Reading a nanobody interface with a Bacillaceae flagellar protein

The target is a flagellar protein from Bacillaceae, possibly a single domain of it: MSQRNIDIAPQTWDKIAHKAIEANKMGVTEALFITANAALIVSTENNKVITVMDRDEATSQIFTKINGTIIIDK

The starting binder is a nanobody of 120 residues: QVQLQESGGGLVQAGGSLRLSCAASGSTSSIDSMGWYRQAPGKQRELLASINSGGSTDYADSVKDRFTISRDNAKNTVYLQINSLKPEDTAVYYCNSIIYGSDIFWTDYWGQGTQVTVSS

Co-folded model of the target and the binder:
């Protein structure tokens, strides 16, 4: 898993975790999170970030296993 | 490792207020964030508000003008002040806590919930 210097603020991590929990209650098992500077693949059933990438890296990806998308505006 | 106990629910008339409490015990110094959720009959559980160890708060748009989350670190207790209550606020209210792990992994703990019933 390849990552570069991607900073996610502590309060953004809180939003990711709480939204992942909420999404799992709705039946999401794997979600794409879009933040201001990153894209994340999150297992909402395993409470785990699978992949973190910057927005430029994300443009080259095809996300085939996600069943939810969460956009975090900050 | 963390136990959560909600309290403060009950029957209240529309327009009224309640203060919900969530007391944490166990490994409380490890808690990174706490949140309040609710689940109405036939609906999905929804996030209402959260507060982290640094005091940063966040709110769902649907409640941000009526609900306030706060924390008393000395008591390991998080509160949700719920004002201007409407019949549609009737739900079981749940508290949770989140502890982050080393690989961007988290563990969540839940209380049993407290019933809020708003009558007209």
């Amino acid at each position: 898993m390849s990552q570069r210097n991607i900073d996610i603020a502590p309060q953004t991590w809180d939003k990711i975790a709480h939204k992942a929990i909420e999404a799992n209650k709705m039946g999401v098992t794997e979600a794409l999170f879009i933040t201001a500077n990153a894209a994340l693949i999150v297992s909402t059933e395993n409470n785990k970030v699978i992949t973190v990438m910057d927005r430029d890296e994300a443009t080259s990806q095809i996300f085939t296993k996600i069943n939810g998308t969460i956009i975090i505006d900050k | 490792q963390v136990q959560l106990q909600e309290s403060g629910g009950g029957l209240v008339q529309a327009g009224g207020s309640l203060r919900l409490s969530c007391a944490a015990s166990g490994s409380t110094s490890s808690i990174d964030s706490m949140g309040w959720y609710r689940q109405a009959p036939g609906k999905q559980r929804e996030l209402l508000a959260s507060i982290n160890s640094g005091g940063s708060t966040d709110y769902a748009d649907s409640v941000k003008d009526r609900f306030t989350i706060s924390r008393d670190n000395a008591k390991n207790t998080v509160y949700l002040q719920i004002n201007s209550l409407k019949p549609e606020d009737t739900a079981v209210y749940y508290c949770n806590s989140i502890i982050y792990g080393s690989d961007i992994f988290w563990t969540d703990y839940w209380g049993q919930g407290t019933q809020v019933t708003v009558s007209s």

The target's site combines a helical surface, including Q11, W13, D14, A17, H18 and I21, with strand residues V42, N47, K48 and V49. The binder's CDR1, CDR2 and framework meet the helical part, while its CDR3 loop touches both. Numbering is sequential along each chain, without an antibody scheme, and all substitutions are in the binder. Every structure and every effect on binding here is a computational judgment of a predicted interface, not a measurement.

Problem. Binder I98, in CDR3, rests against target A17, H18 and I21. What does I98T do?

Solution. It is expected to reduce affinity sharply, and no reliable complex emerges. Threonine is smaller and polar, so it probably covers this largely nonpolar patch poorly.

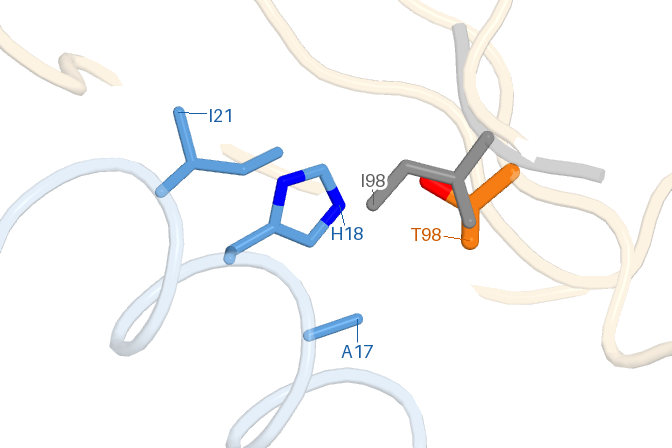
I98T beside target A17, H18 and I21, with the old side chain gray, the new one orange and target residues blue. Only one of the repeated predictions is pictured each time, with dashes for its possible hydrogen bonds; the text counts only contacts that most of the models share.

Problem. Binder S56, in CDR2, only grazes target Q11. How does S56L fare?

Solution. The modelled interaction is essentially unchanged. Leucine does lie against target Q11, but covering a polar side chain at the rim seems to be worth little. The starting design stays.

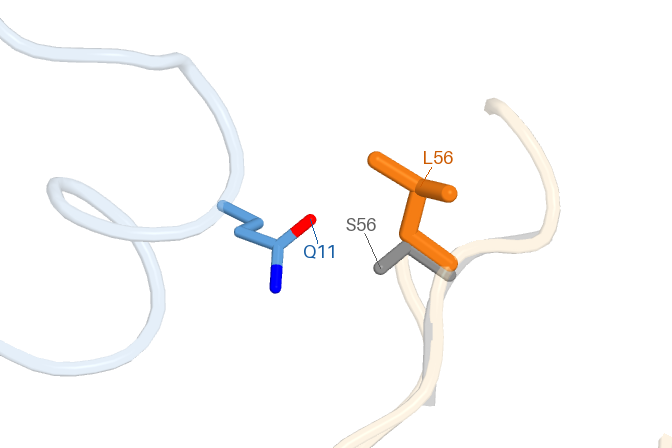
S56L with target Q11.

Problem. Binder G35, in CDR1, brushes target H18. Binder Y100, in CDR3, lies on target W13 and A17 and hydrogen-bonds to target D14 and the backbone of W13 and D14. What follows from G35D with Y100R?

Solution. The modelled interaction gets much weaker, with no dependable placement of the binder. Aspartate may crowd a tight spot, and arginine lacks tyrosine's ring, but their effects cannot be separated here.

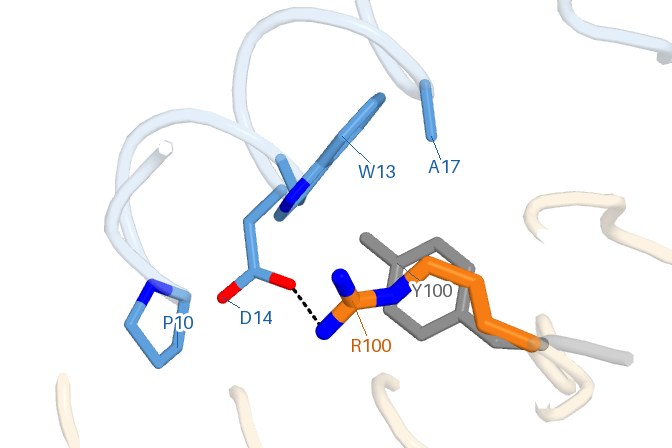
Y100R with target P10, W13, D14 and A17.

Problem. Binder I104, in CDR3, touches target W13 and V49 and forms a backbone hydrogen bond with V49. Does I104V matter?

Solution. Predicted affinity holds about level, and the substitution is not kept. Valine preserves these contacts, although binder F105 leaves target K48. A slightly smaller hydrophobic side chain apparently suffices.

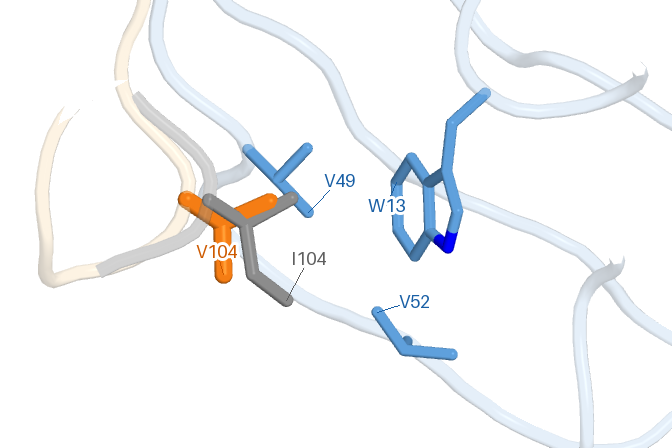
I104V with target W13, V49 and V52.

Problem. Binder S33, in CDR1, hydrogen-bonds to target H18, and binder D58, in CDR2, sits against target K15. What happens with S33Y and D58V?

Solution. The pair is expected to reduce affinity greatly, and the binding geometry becomes uncertain. Tyrosine may be too large for serine's place, or valine may suit the lysine's surroundings poorly.

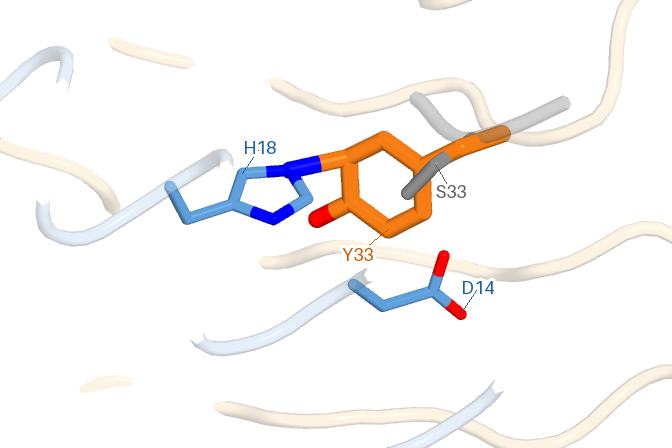
S33Y with target D14 and H18.

Problem. Binder I98 covers target A17, H18 and I21, while binder I104 meets target W13 and V49. What comes of I98W with I104S?

Solution. The modelled interaction gets far weaker, leaving no trustworthy structure. One position gains a bulky ring and the other loses hydrophobic surface, and either could be responsible.

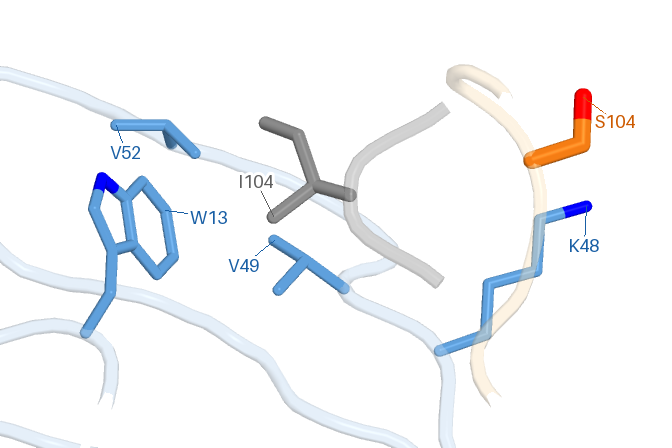
I104S with target W13, K48, V49 and V52, the variant overlaid on the earlier design's pose.

Problem. Binder S33 bonds to target H18, and binder Y100 engages target W13, D14 and A17. Binder D108, in CDR3, touches target I21 and hydrogen-bonds to target N47. How do S33Q, Y100D and D108E fare together?

Solution. They are expected to reduce affinity severely, and the binder finds no convincing position. An aspartate beside target D14 could repel it, though the other two substitutions may contribute.

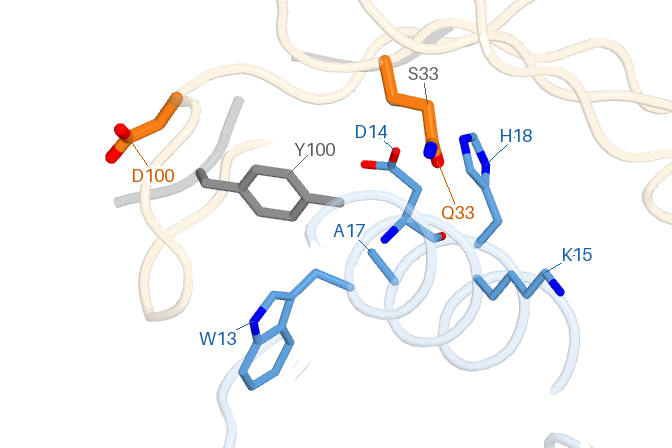
S33Q and Y100D with target W13, D14, K15, A17 and H18, the variant overlaid on the earlier design's pose.

Problem. Binder I104 lies against target W13 and V49, and binder D108 contacts target I21 and N47. What is the effect of I104L with D108I?

Solution. This design is expected to enhance affinity and becomes the best design so far. Leucine retains the contacts at 104. Binder I108 still touches target I21 but gives up the bond to target N47, and binder W106 loses target A20. Replacing a charge beside a hydrophobic residue plausibly helps, although neither substitution is tested alone.

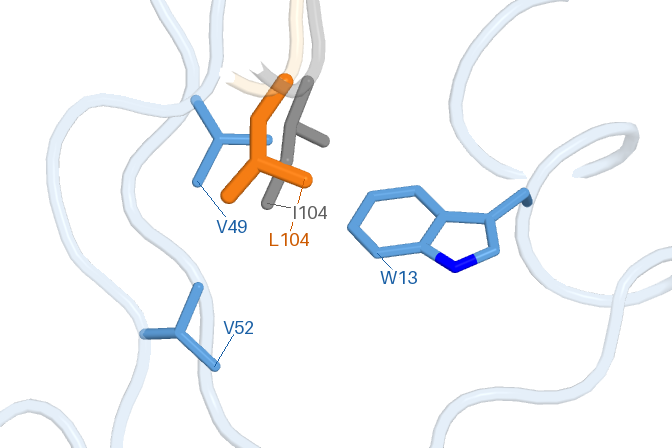
I104L with target W13, V49 and V52.

Problem. Binder Y100 still rests on target W13 and A17, with hydrogen bonds to target D14 and the nearby backbone. What does Y100R do by itself?

Solution. The modelled interaction gets weaker, so tyrosine stays. Arginine forms a salt bridge with target D14 and keeps touching W13, but loses A17 and the backbone bonds. Binder S33 and W106 pick up target D14 and A20, respectively. The charge pair apparently cannot repay the loss of tyrosine's fit.

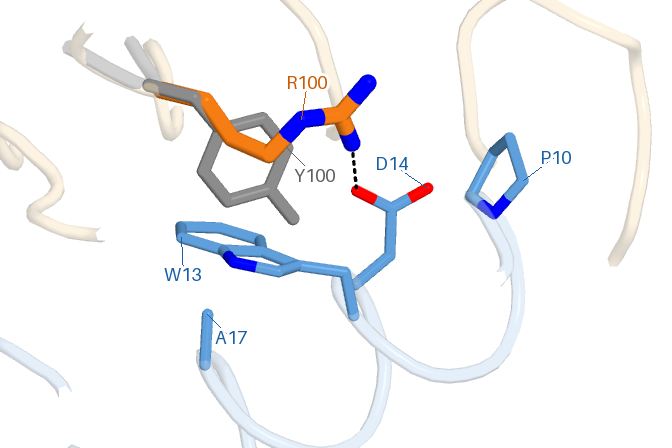
Y100R with target P10, W13, D14 and A17.

Problem. Binder I98 sits over target A17, H18 and I21. How does the design respond to I98Q?

Solution. Expected affinity falls steeply, and no credible complex is predicted. Glutamine is longer than threonine yet fares similarly, suggesting that polarity is the shared difficulty.

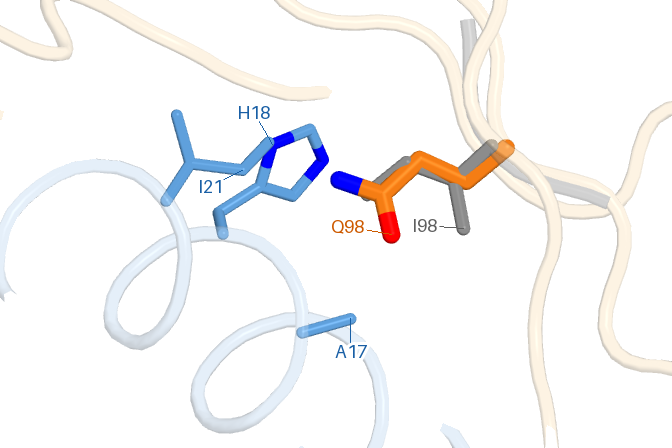
I98Q with target A17, H18 and I21.

Problem. Binder S33 bonds to target H18, binder N52 in CDR2 bonds to target D14, and binder L104 meets target W13 and V49. What do S33F, N52G and L104F produce?

Solution. The modelled interaction gets much weaker, and the binder's placement is unresolved. Two hydrogen-bonding side chains disappear and two rings need room, so no single cause stands out.

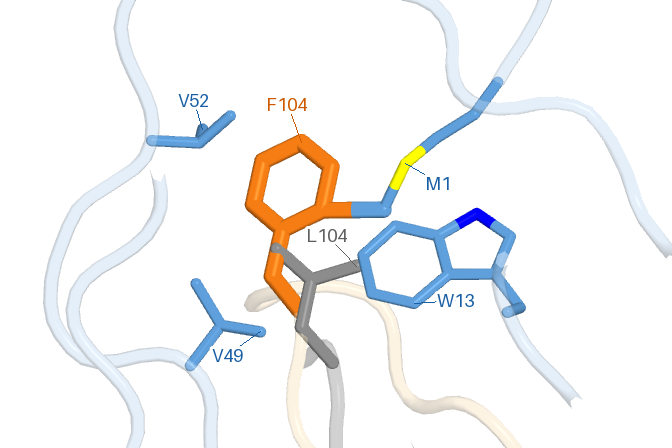
L104F with target M1, W13, V49 and V52.

Problem. Binder F105, in CDR3, leans on target K48. What does F105N change?

Solution. It is expected to enhance affinity, giving a new best design so far. Asparagine also leans on target K48, so the contacts do not explain the gain. A polar side chain may simply be more comfortable beside lysine.

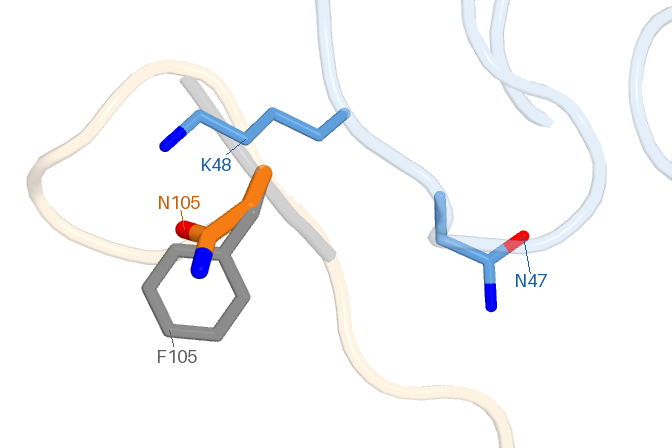
F105N with target N47 and K48.

Problem. Binder S33 touches target D14 and bonds to H18, binder G35 skims target H18, and binder N105 meets target K48. What about S33K, G35S and N105S?

Solution. The modelled interaction gets far weaker. Binder K33 forms a salt bridge with target D14, S35 has no lasting contact, and S105 stays on target K48. The binder shifts: its W106 reaches target I16, while its Y37, Q44 and L47 lose packing against target I21, M26 and H18, respectively. The lost framework packing probably outweighs the salt bridge.

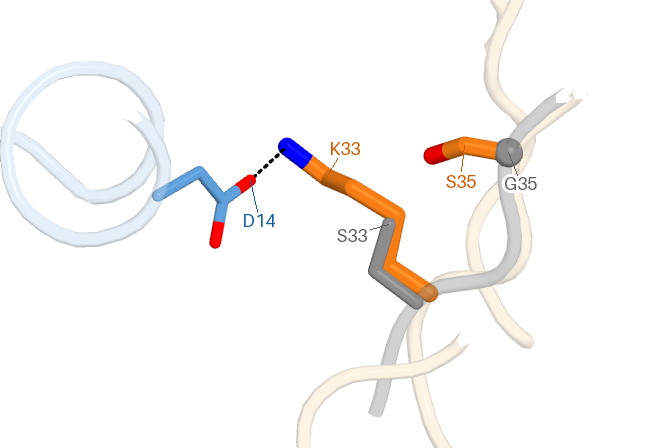
S33K and G35S with target D14, the old binder overlaid on the new pose.

Problem. Binder Y100 engages target W13, D14 and A17, and binder I108 touches target I21. How does Y100R fare alongside I108L?

Solution. The combination is expected to reduce affinity. Arginine again gains a salt bridge to target D14 while losing A17 and the backbone bonds. Leucine keeps target I21, and binder W106 adds target W13 and A20. The resemblance to Y100R alone points to arginine as the likely cause.

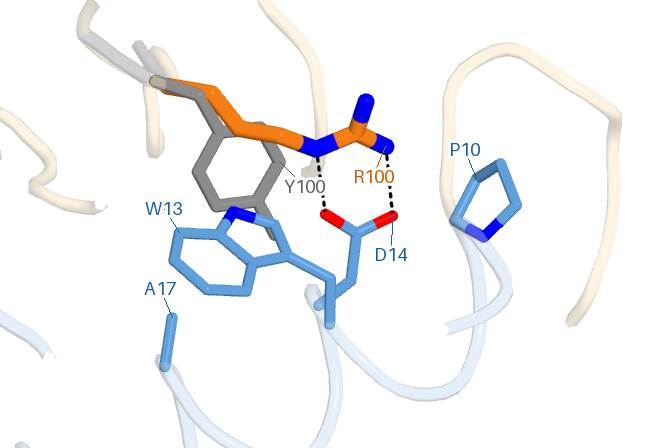
Y100R with target P10, W13, D14 and A17.

Problem. Binder S33 contacts target D14 and H18, and binder I98 now rests on target A17 and H18. What results from S33G with I98F?

Solution. The modelled interaction gets much weaker. Phenylalanine keeps both contacts, but glycine makes no stable one. Binder Y37 and L104 gain packing on target H18 and Q3, while binder Q44, L47 and D58 lose target M26, a bond to E22, and K15, respectively. The ring or the missing hydroxyl may unsettle the wider interface.

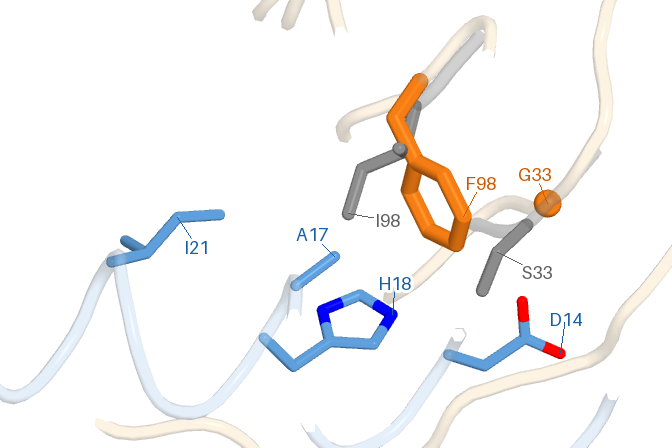
I98F and S33G with target D14, A17, H18 and I21.

Problem. Binder D58 touches target K15, binder I98 touches target A17 and H18, and binder I99, in CDR3, has no consistent target partner. What do D58N, I98L and I99R do?

Solution. The modelled interaction gets stronger, and this becomes the best design so far. Binder N58 keeps target K15 and adds hydrogen bonds to the side chain and backbone of target Q11. Binder L98 covers target H18 and I21, while R99 makes no regular contact. Binder S33 and S50 now bond to target D14, as binder N52 loses that bond and Y100 loses its backbone bonds. Asparagine's ability to donate hydrogen bonds may help, but the three substitutions share the credit.

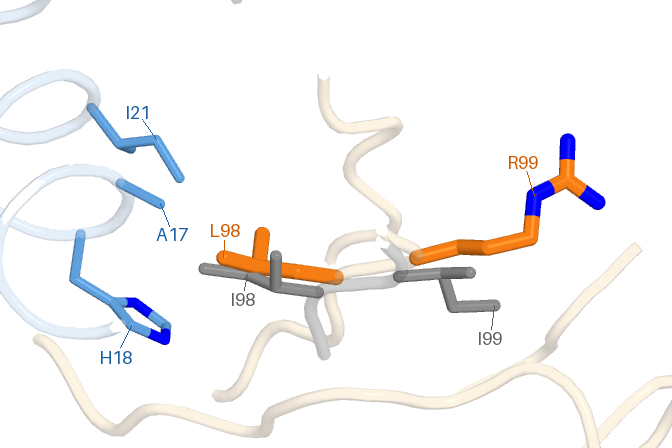
I98L and I99R with target A17, H18 and I21.

Problem. Binder M34, in CDR1, grazes target H18, binder N52 now only skims target P10, Q11 and D14, and binder N105 meets target K48. What follows from M34F, N52S and N105D?

Solution. Expected affinity is about the same, and none is kept. Binder F34 and S52 lightly touch target H18 and D14, respectively, and D105 lies on target K48 without a salt bridge. These positions seem tolerant, though opposing effects could cancel.

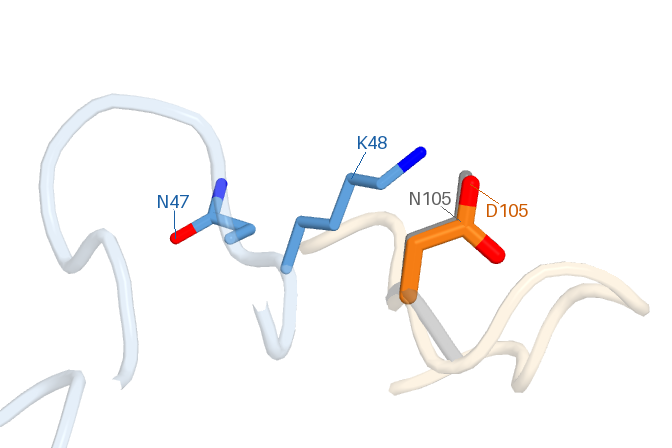
N105D with target N47 and K48.

Problem. Binder G35 brushes target H18, binder L98 covers target H18 and I21, and binder L104 meets target W13 and V49. How do G35N, L98F and L104G fare?

Solution. They are expected to reduce affinity greatly. Binder N35 bonds to target H18, F98 adds target A17, and G104 keeps only its backbone bond to target V49. Binder S33 loses its bond to target H18, and binder Y37 loses the H18 backbone and I21. Crowding around the histidine and lost packing at 104 may both contribute.

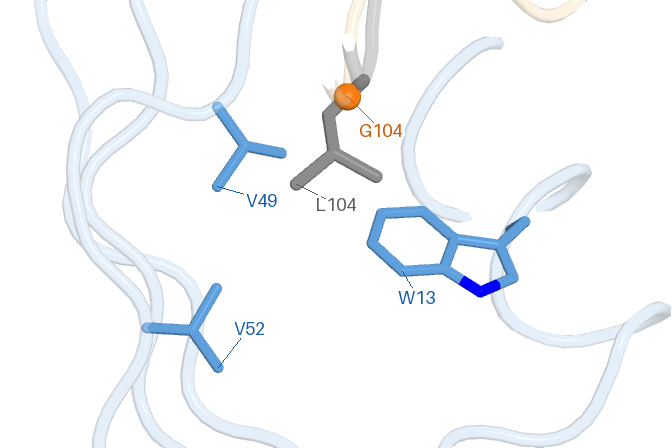
L104G with target W13, V49 and V52.

Problem. Binder S56 now rests on target Q11, binder L98 on target H18 and I21, and binder D103, in CDR3, forms a salt bridge with target K48. What comes of S56T, L98Y and D103W?

Solution. The modelled interaction gets far weaker, with no reliable arrangement of the two proteins. Tyrosine may overfill position 98 and tryptophan cannot form the salt bridge, but neither is isolated.

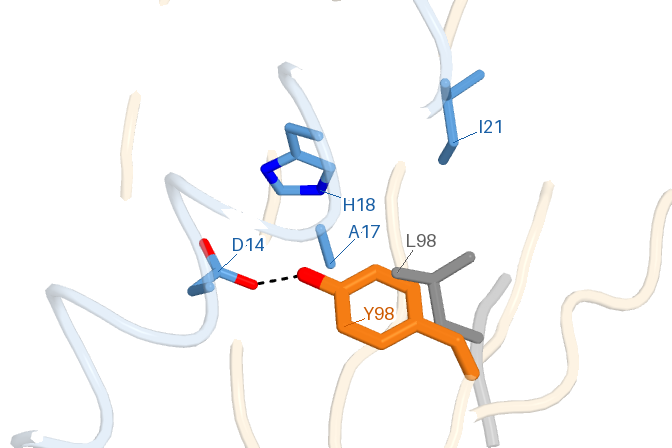
L98Y with target D14, A17, H18 and I21.

The best design overall carries D58N, I98L, I99R, I104L, F105N and D108I. Its interface is predicted with confidence, and its modelled interaction is much stronger than that of the starting design.

Its sequence is: QVQLQESGGGLVQAGGSLRLSCAASGSTSSIDSMGWYRQAPGKQRELLASINSGGSTNYADSVKDRFTISRDNAKNTVYLQINSLKPEDTAVYYCNSLRYGSDLNWTIYWGQGTQVTVSS

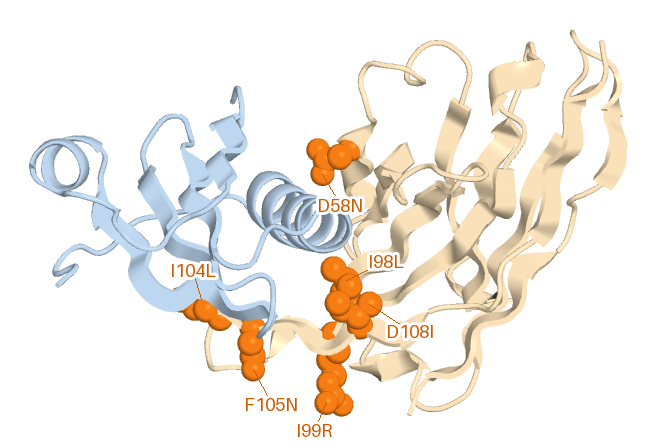
The final complex, with the target pale blue, the binder pale orange and the side chains that differ from the start as orange spheres.

The predictions favor a binder that covers target A17, H18 and I21 with snug aliphatic side chains. Binder position 98 suits isoleucine or leucine. Threonine or glutamine alone is very costly there, and every design with an aromatic at 98 fares badly, though always with other substitutions. Isoleucine at binder 108 adds hydrophobic cover for target I21, alongside framework Y37 and W110.

Along the target's strand, the predictions favor a medium aliphatic residue at binder 104 against target W13 and V49, and asparagine over phenylalanine at binder 105. Binder D103 pairs with target K48. Binder W106, never varied, spans helix and strand and, like L104, makes a backbone bond to the strand.

Around target Q11, D14 and H18, the predictions favor neutral hydrogen-bonding residues: serine at binder 33, asparagine at 58 and tyrosine at 100, with glycine left at 35. Replacing binder 33 or 35 always accompanies a large predicted loss, though only in combinations. They also advise against trading a close fit for a salt bridge to target D14, since each design that forms one has a weaker modelled interaction.